Antibody substitutions against a Microviridae nonstructural protein

The target is a nonstructural protein from Microviridae sp., possibly a single domain of it.

Target sequence: MKYVYSVFDKKAGVYCTPFVSHSDATATRDFRQAVNDPSTQVCKYASDFELFCLGAWDEDVGSLQPTASPVFVVNGMSLQEAS

Its site combines helical residues (D24, A25, T26, T28, R29, R32, D48, M77, S78, L79), strand residues (F8, E50, F72, V74, N75) and loop residues (K10, S23, Q80, E81). The binder is an antibody Fv, whose residues are marked VH or VL and numbered sequentially along each chain.

Starting design: VH: EVQLVESGGGLVQPGGSLRLSCAASGYTFDDKFMHWVRQAPGKGLEWVGMILPFDQWTRFNPNFKDRFTISADTSKNTAYLQMNSLRAEDTAVYYCATIGDYSRSLGYWGQGTLVTVSS VL: DIQMTQSPSSLSASVGDRVTITCKSSQSISYSSGRNTYLAWYQQKPGKAPKLLIYWGSKLESGVPSRFSGSGSGTDFTLTISSLQPEDFATYYCQQILKAPFTFGQGTKVEIK

Here is the predicted structure of the unmutated complex.
């Protein structure tokens, strides 16, 4: 069982292209990497981006099981490291 | 049910060291940030730092970065606060706390462990 | 760092009174009024760990009485107790959860007359 995540862009009012990850922790690690990469828009505007879980992906049967609504995981600003 | 139990508090002399433990149960320890918060006697709450146990990633209140470290042992579902070069002003109750799944705020707290730094 | 300033530092009120506690952040911790607000409120009784009351500025934690409510946006936030009860005698803290260090307000002690 894996899970489907997306980063919500609060200024654009849209969810970015979703991605699959093993858990909230692995999705958070990937999001944290983007938030701290100076070449990304997520790094430049970290307060505008939030990570959400959208549902489960059962890879054994090819079943997508969405949540009733997106579930907040973490905001970009909280993961941004000060230099 | 989520349970957090701090231990390792006690009396220590200035300049000494102490390691606090936070034993966690009732949830997936690896997946949630664990926070340390302290409260000096008669004073307010002060955020010390946090760790994501999955990959040991930490953030600290700058006031403590050089003297305190946070670690976790995922095989024991236990977080640690290592405190070095202790001062009298470090006298406080130390809490561990973790986030609620929905709230993403400090929804679960331990009972705290008292650290007293004095001669 | 984001500074959180609570007022008042203490207050005395009678059972049944409406009590209002304010919390001000040194910079915005909200992007829309009452939504996506990175603010939590905690209650703490003597000798006990803090207890989460309100999250995301206005959401009531499970098991918390409905007389507690949170409001505000941007930099100005309010915790309201609509009808103070004897068990509400405690110290209340706000906390910003936008960015580290995740600072608390200095606390507001509520005393019953």
């Amino acid at each position: 069982m894996k899970y489907v995540y997306s980063v919500f862009d609060k200024k654009a009012g849209v969810y970015c292209t979703p991605f699959v990850s093993h858990s909230d922790a692995t999705a958070t690690r990937d999001f944290r990497q983007a938030v701290n990469d100076p070449s990304t828009q997520v790094c430049k505007y970290a307060s505008d981006f939030e990570l959400f879980c959208l549902g489960a992906w059962d890879e054994d049967v090819g079943s997508l099981q969405p949540t009733a609504s997106p579930v907040f995981v973490v905001n970009g600003m909280s993961l941004q490291e000060a230099s | 049910e989520v349970q957090l139990v701090e231990s390792g508090g006690g009396l220590v002399q200035p300049g000494g060291s102490l390691r606090l433990s936070c034993a966690a149960s009732g949830y997936t320890f690896d997946d949630k940030f664990m926070h340390w918060v302290r409260q000096a006697p008669g004073k307010g709450l002060e955020w010390v730092g946090m760790i994501l146990p999955f990959d040991q990633w930490t953030r600290f209140n700058p006031n403590f970065k050089d003297r305190f470290t946070i670690s976790a042992d995922t095989s024991k579902n236990t977080a640690y606060l290592q405190m070095n070069s202790l001062r009298a002003e470090d006298t406080a109750v130390y809490y561990c706390a973790t986030i609620g799944d929905y709230s993403r705020s400090l929804g679960y707290w331990g009972q705290g462990t008292l650290v007293t730094v004095s001669s | 760092d984001i500074q959180m300033t609570q007022s008042p530092s203490s207050l005395s009120a009678s059972v049944g009174d409406r009590v209002t506690i304010t919390c001000k952040s040194s910079q915005s911790i909200s992007y829309s009024s009452g939504r996506n607000t990175y603010l939590a409120w905690y209650q703490q009784k003597p000798g006990k760990a803090p207890k989460l009351l309100i999250y995301w500025g206005s959401k009531l934690e499970s098991g918390v009485p409905s007389r507690f409510s949170g409001s505000g946006s941007g930099t100005d936030f309010t915790l309201t107790i609509s009808s103070l009860q004897p068990e509400d005698f405690a110290t209340y803290y706000c906390q910003q959860i936008l960015k580290a260090p995740f600072t608390f307000g200095q606390g507001t002690k509520v005393e019953i007359k």

All structures and binding outcomes here are computed, not measured. Each variant is built on the running best, initially the starting design.

1. Is VH I99T+S103A+R104N likely to strengthen predicted binding? In CDR-H3, VH R104 forms a salt bridge with target D24, hydrogen-bonds to the target F72 backbone and lies against F72 and V73. VH I99 and S103 make no lasting contact. Result: Yes, likely, and this becomes the running best. VH A103 now meets target F72, VH N104 grazes F72 and N75, and VH T99 makes no contact. The small methyl group may suit the aromatic ring, but no substitution can be credited alone.

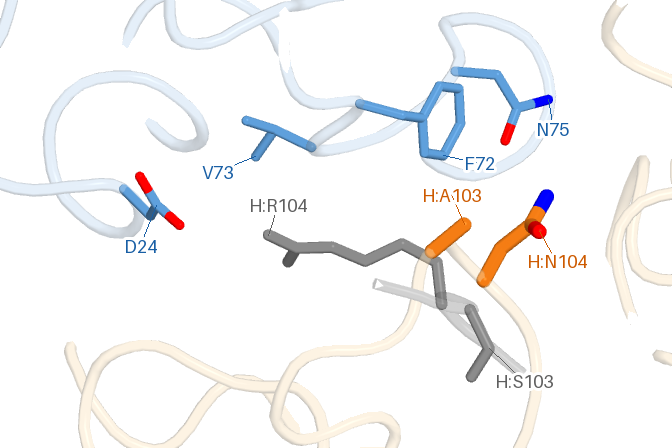
VH R104N and S103A near target D24, F72, V73 and N75, with old side chains gray, new ones orange and target residues blue. In every panel, a dashed line is a polar contact in that particular model; the discussion ignores those that don't recur across predictions.

2. How does VL Y38E+F102S compare with the running best? VL Y38 in CDR-L1 hydrogen-bonds to target E50 and touches N75, while VL F102 in CDR-L3 rests against target S78. Result: It probably underperforms by a wide margin. The model cannot place it reliably. Losing two rings and bringing a negative charge near target E50 could both contribute.

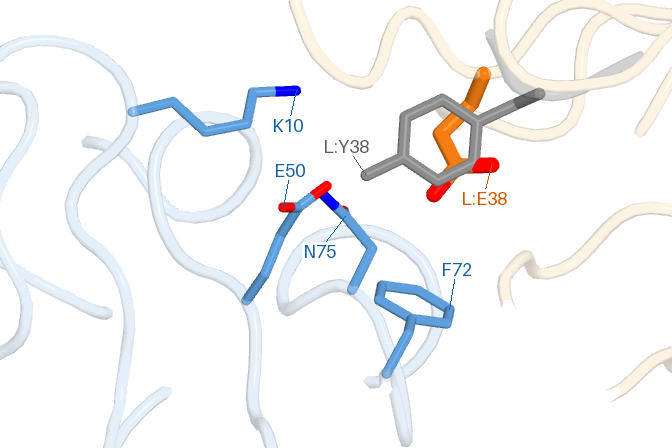
VL Y38E with target K10, E50, F72 and N75.

3. Is VH F33Y+D55S with VL Y38F expected to bind less well than the running best? VH F33 in CDR-H1 touches target L79, VH D55 in CDR-H2 pairs with target R32, and VL Y38 bonds to target E50. Result: Yes, much weaker binding is predicted. No dependable pose emerges. Serine cannot form the salt bridge and phenylalanine lacks the hydroxyl for the hydrogen bond, so either loss may matter.

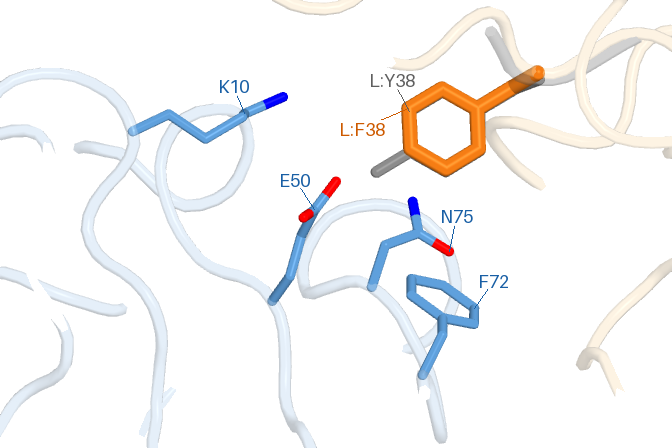
VL Y38F, laid onto the earlier design's pose, with target K10, E50, F72 and N75.

4. Is VH L52F with VL Y31L+Y38F likely to strengthen predicted binding? VH L52 touches target T28, VL Y31 in CDR-L1 lies against target K10, and VL Y38 engages target E50 and N75. Result: No, it probably weakens it greatly. VH F52 reaches target A25 as well as T28, but VL L31 trades target K10 for S47, and VL F38 keeps N75 without bonding to E50. VH D31 also comes close to the like-charged target D24, and VH R59 loses a hydrogen bond to the target S78 backbone. These costs seem to outweigh the added packing.

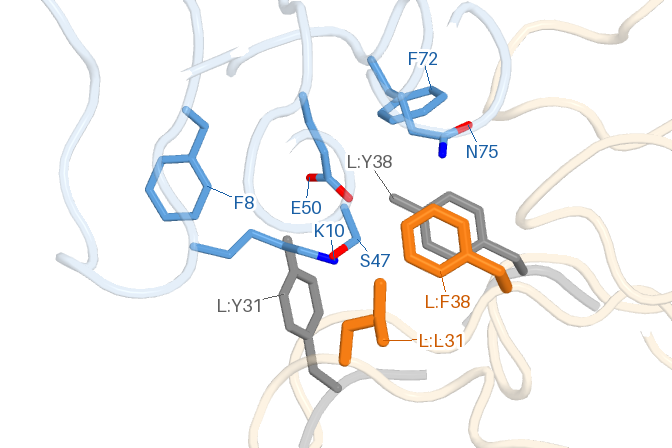
VL Y38F and Y31L with target K10, S47, E50, F72 and N75.

5. How does VH W57Y+N104I with VL Y31R fare against the running best? VH W57 in CDR-H2 spans target R32, L79 and E81, hydrogen-bonding to E81. VH N104 grazes target F72 and N75, and VL Y31 touches target K10. Result: It probably underperforms. VH Y57 keeps target R32 and bonds to the L79 backbone but loses E81. VH I104 only brushes target F72, as VL R31 does target K10 and E50. Tryptophan's broader ring and NH donor may fit this patch better.

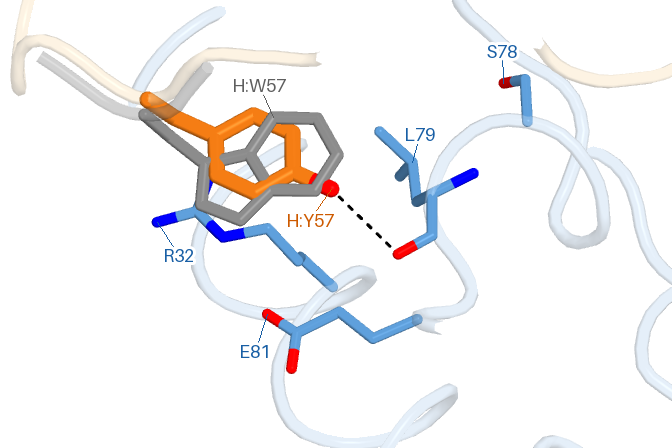
VH W57Y with target R32, S78, L79 and E81.

6. Is weaker binding expected from VH D31E+D55S with VL Y31Q? VH D31 in CDR-H1 touches target D24, VH D55 pairs with target R32, and VL Y31 meets target K10. Result: Yes, far weaker binding is predicted. The complex is too uncertain to read contacts from. The salt bridge and the ring beside the lysine are both removed, and the longer glutamate might be repelled by target D24.

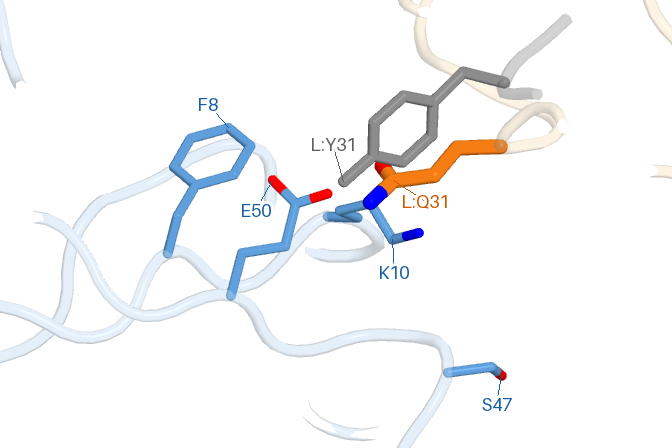
VL Y31Q, laid onto the earlier design's pose, with target F8, K10, S47 and E50.

7. Is VH D31S+D55W+N104H likely to strengthen predicted binding? The original residues respectively touch target D24, pair with target R32, and skim target F72 and N75. Result: No, it probably weakens it sharply. The model settles on no clear arrangement. Tryptophan can stack with arginine in principle, but here it may be a poor replacement for a compact negative charge.

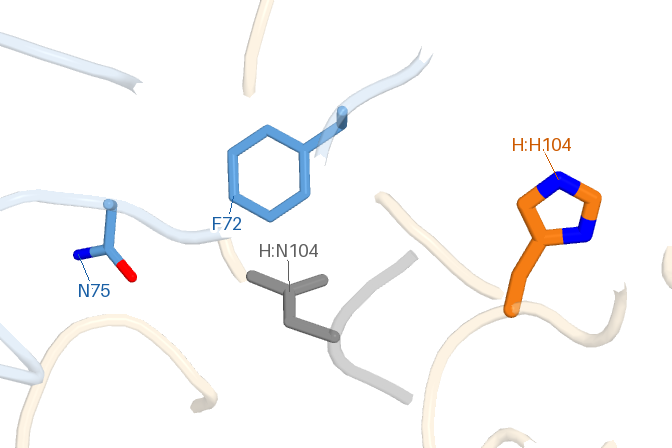
VH N104H, laid onto the earlier design's pose, with target F72 and N75.

8. How does VH F33Y+W57Y+T58Q compare with the running best? VH F33 and W57 both touch target L79, with W57 also covering R32 and E81. VH T58 has no stable contact. Result: It probably falls far short. Its placement is unreliable. VH W57Y still gives a pose in variant 5, so suspicion also falls on VH T58Q and on the hydroxyl that VH F33Y adds near a nonpolar leucine.

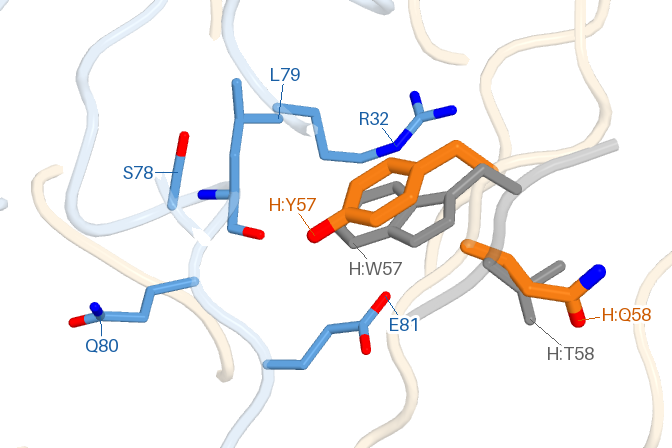
VH W57Y and T58Q, laid onto the earlier design's pose, with target R32, L79, Q80 and E81.

9. Is VH D55F+W57E expected to bind less well? Both original residues engage target R32, and VH W57 also reaches target L79 and E81. Result: Yes, much weaker binding is predicted. No convincing complex forms in the model. An acid and a ring are still present but have exchanged places, which may break the salt bridge and set the new glutamate against target E81.

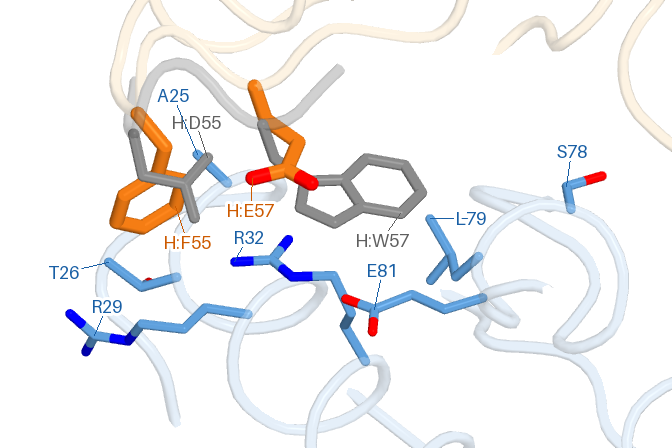
VH W57E and D55F with target R29, R32, L79 and E81.

10. Is VH F33W with VL Y31G likely to strengthen predicted binding? VH F33 contacts target L79, and VL Y31 contacts target K10. Result: No, it probably weakens it substantially. VH W33 keeps target L79, while VL G31 hardly reaches target K10, which VL S32 now meets. VL L98 loses target M77. Glycine may loosen the loop as well as removing the ring, though the bulkier tryptophan could share the blame.

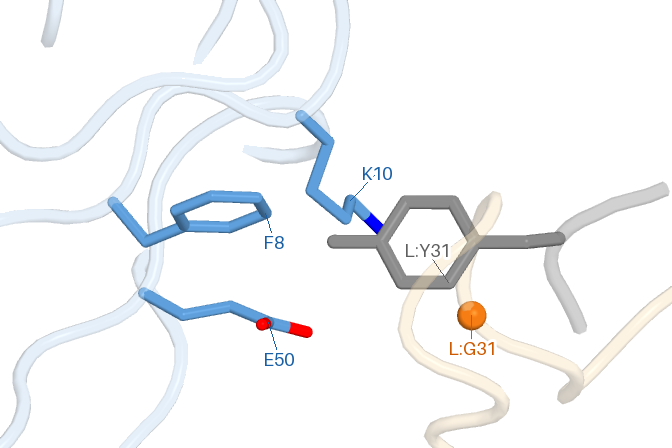
VL Y31G with target F8, K10 and E50.

11. How does VL R35K+S58D+E61Q measure up to the running best? VL R35 in CDR-L1 hydrogen-bonds to target Y15, while VL S58 and E61 in CDR-L2 make no persistent contact. Result: It probably underperforms. None of the new residues holds a contact, although VH F33 gains target T28. Lysine keeps the charge, so the reach and hydrogen-bonding geometry of arginine may be what is missed.

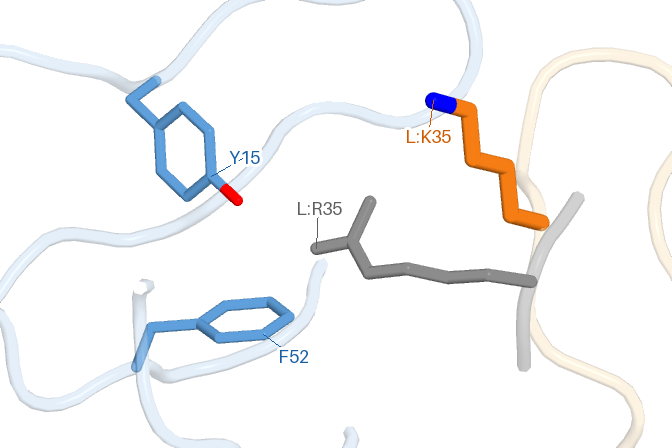
VL R35K with target Y15 and F52.

12. Is weaker binding expected from VH N104R with VL Y31K? VH N104 lightly touches target F72 and N75, and VL Y31 rests on target K10. Result: Yes, weaker binding is predicted. The restored VH R104 does not recover its salt bridge, and VL K31 only brushes target D48. VL N36 gains target E50, and VL I97 and L98 gain backbone-mediated hydrogen bonds to target N75 and S78, but these apparently do not compensate. Lysine may be a poor neighbour for target K10.

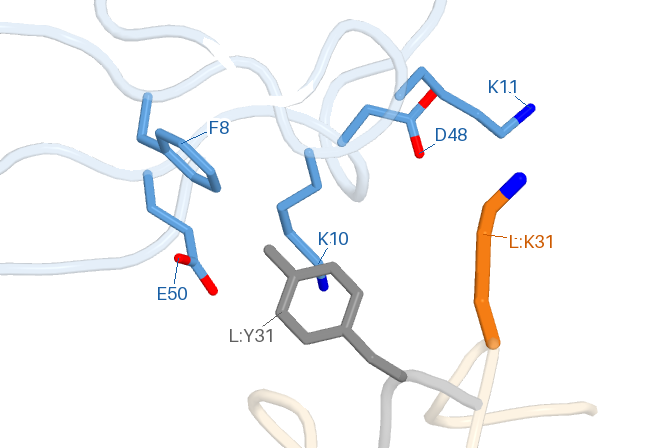
VL Y31K with target F8, K10, K11, D48 and E50.

13. Is VH D31P with VL L98V likely to strengthen predicted binding? VH D31 touches target D24. VL L98 in CDR-L3 lies against target M77 and makes a backbone hydrogen bond to target N75. Result: No, it probably weakens it markedly. The model finds no trustworthy pose. Proline may distort CDR-H1, and the shorter valine may not reach the methionine.

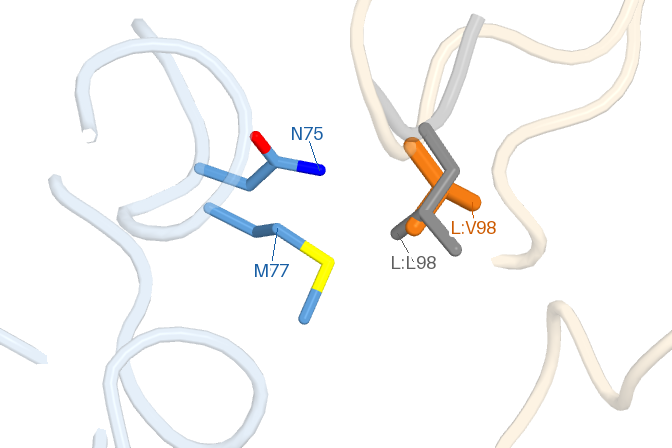
VL L98V with target N75 and M77.

14. How does VH D55G with VL R35Q compare with the running best? VH D55 forms the salt bridge with target R32, and VL R35 bonds to target Y15. Result: It probably does far worse. Its position on the target is unresolved, as with every earlier replacement of VH D55. That pattern suggests the salt bridge anchors the complex, although the position is never changed alone.

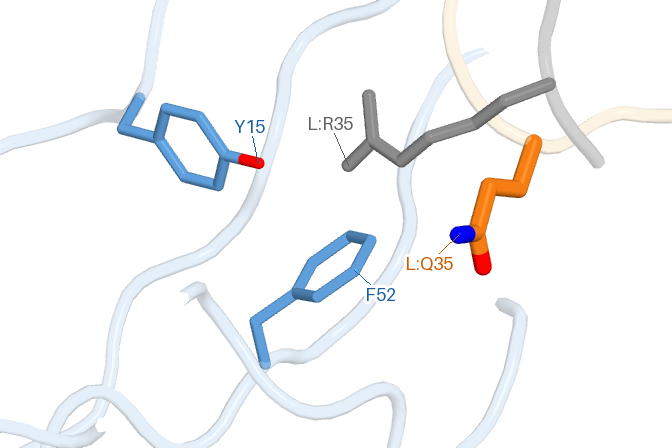
VL R35Q, laid onto the earlier design's pose, with target Y15 and F52.

15. Is VL S58D+I97V expected to bind less well than the running best? VL S58 has no lasting contact, and VL I97 in CDR-L3 just grazes target N75. Result: No, better binding is predicted, and this becomes the running best. VL D58 makes no contact, VL V97 still grazes target N75, and VH R59 loses its bond to the target S78 backbone. The contacts do not explain the gain. VL S58D also appears in variant 11, suggesting that the other substitutions caused that setback.

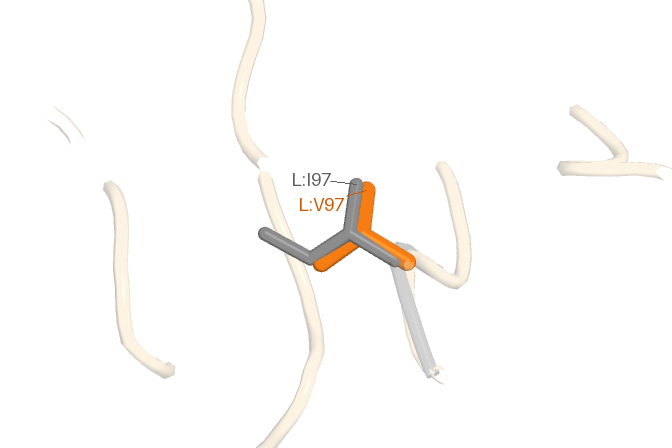
VL I97V, with no target residue close enough to be drawn.

The best design overall is variant 15, carrying VH I99T+S103A+R104N and VL S58D+I97V. It has a confidently modelled interface and is predicted to bind far better than the starting design.

Final design: VH: EVQLVESGGGLVQPGGSLRLSCAASGYTFDDKFMHWVRQAPGKGLEWVGMILPFDQWTRFNPNFKDRFTISADTSKNTAYLQMNSLRAEDTAVYYCATTGDYANSLGYWGQGTLVTVSS VL: DIQMTQSPSSLSASVGDRVTITCKSSQSISYSSGRNTYLAWYQQKPGKAPKLLIYWGDKLESGVPSRFSGSGSGTDFTLTISSLQPEDFATYYCQQVLKAPFTFGQGTKVEIK

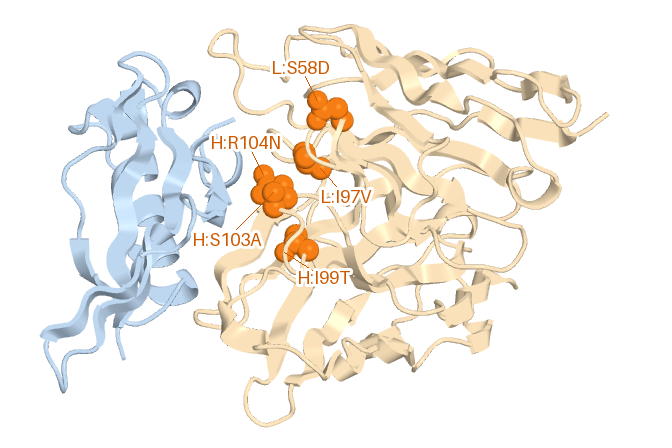
The final complex, with the target pale blue, the binder pale orange and side chains that differ from the start as orange spheres.

Because substitutions always come in groups, preferences at single positions are inferences. On VH, the predictions favor an acid at 55 facing target R32, tryptophan at 57 spanning target R32, L79 and E81, and phenylalanine at 33 against target L79. Alanine at 103 and asparagine at 104 suit target F72, with the asparagine also bonding to N75 in the final model. Aspartate at 31, which there bonds to the target A25 backbone, is best retained.

On VL, they favor tyrosines at 31 and 38, whose rings lie against target K10 and F72 and which hydrogen-bond to target D48 and E50, respectively. They also favor keeping arginine at 35, finally beside target F8, and leucine at 98 against target M77. VH F54 and VL W56 add aromatic contacts but are untested.

The predictions argue against removing the charge opposite target R32, placing acids beside target E50 or E81, and replacing the interface aromatics, even with similar rings. Both predicted gains come from modest CDR3 substitutions and changes at positions without target contact, with the CDR-H2 and CDR-L1 residues left intact.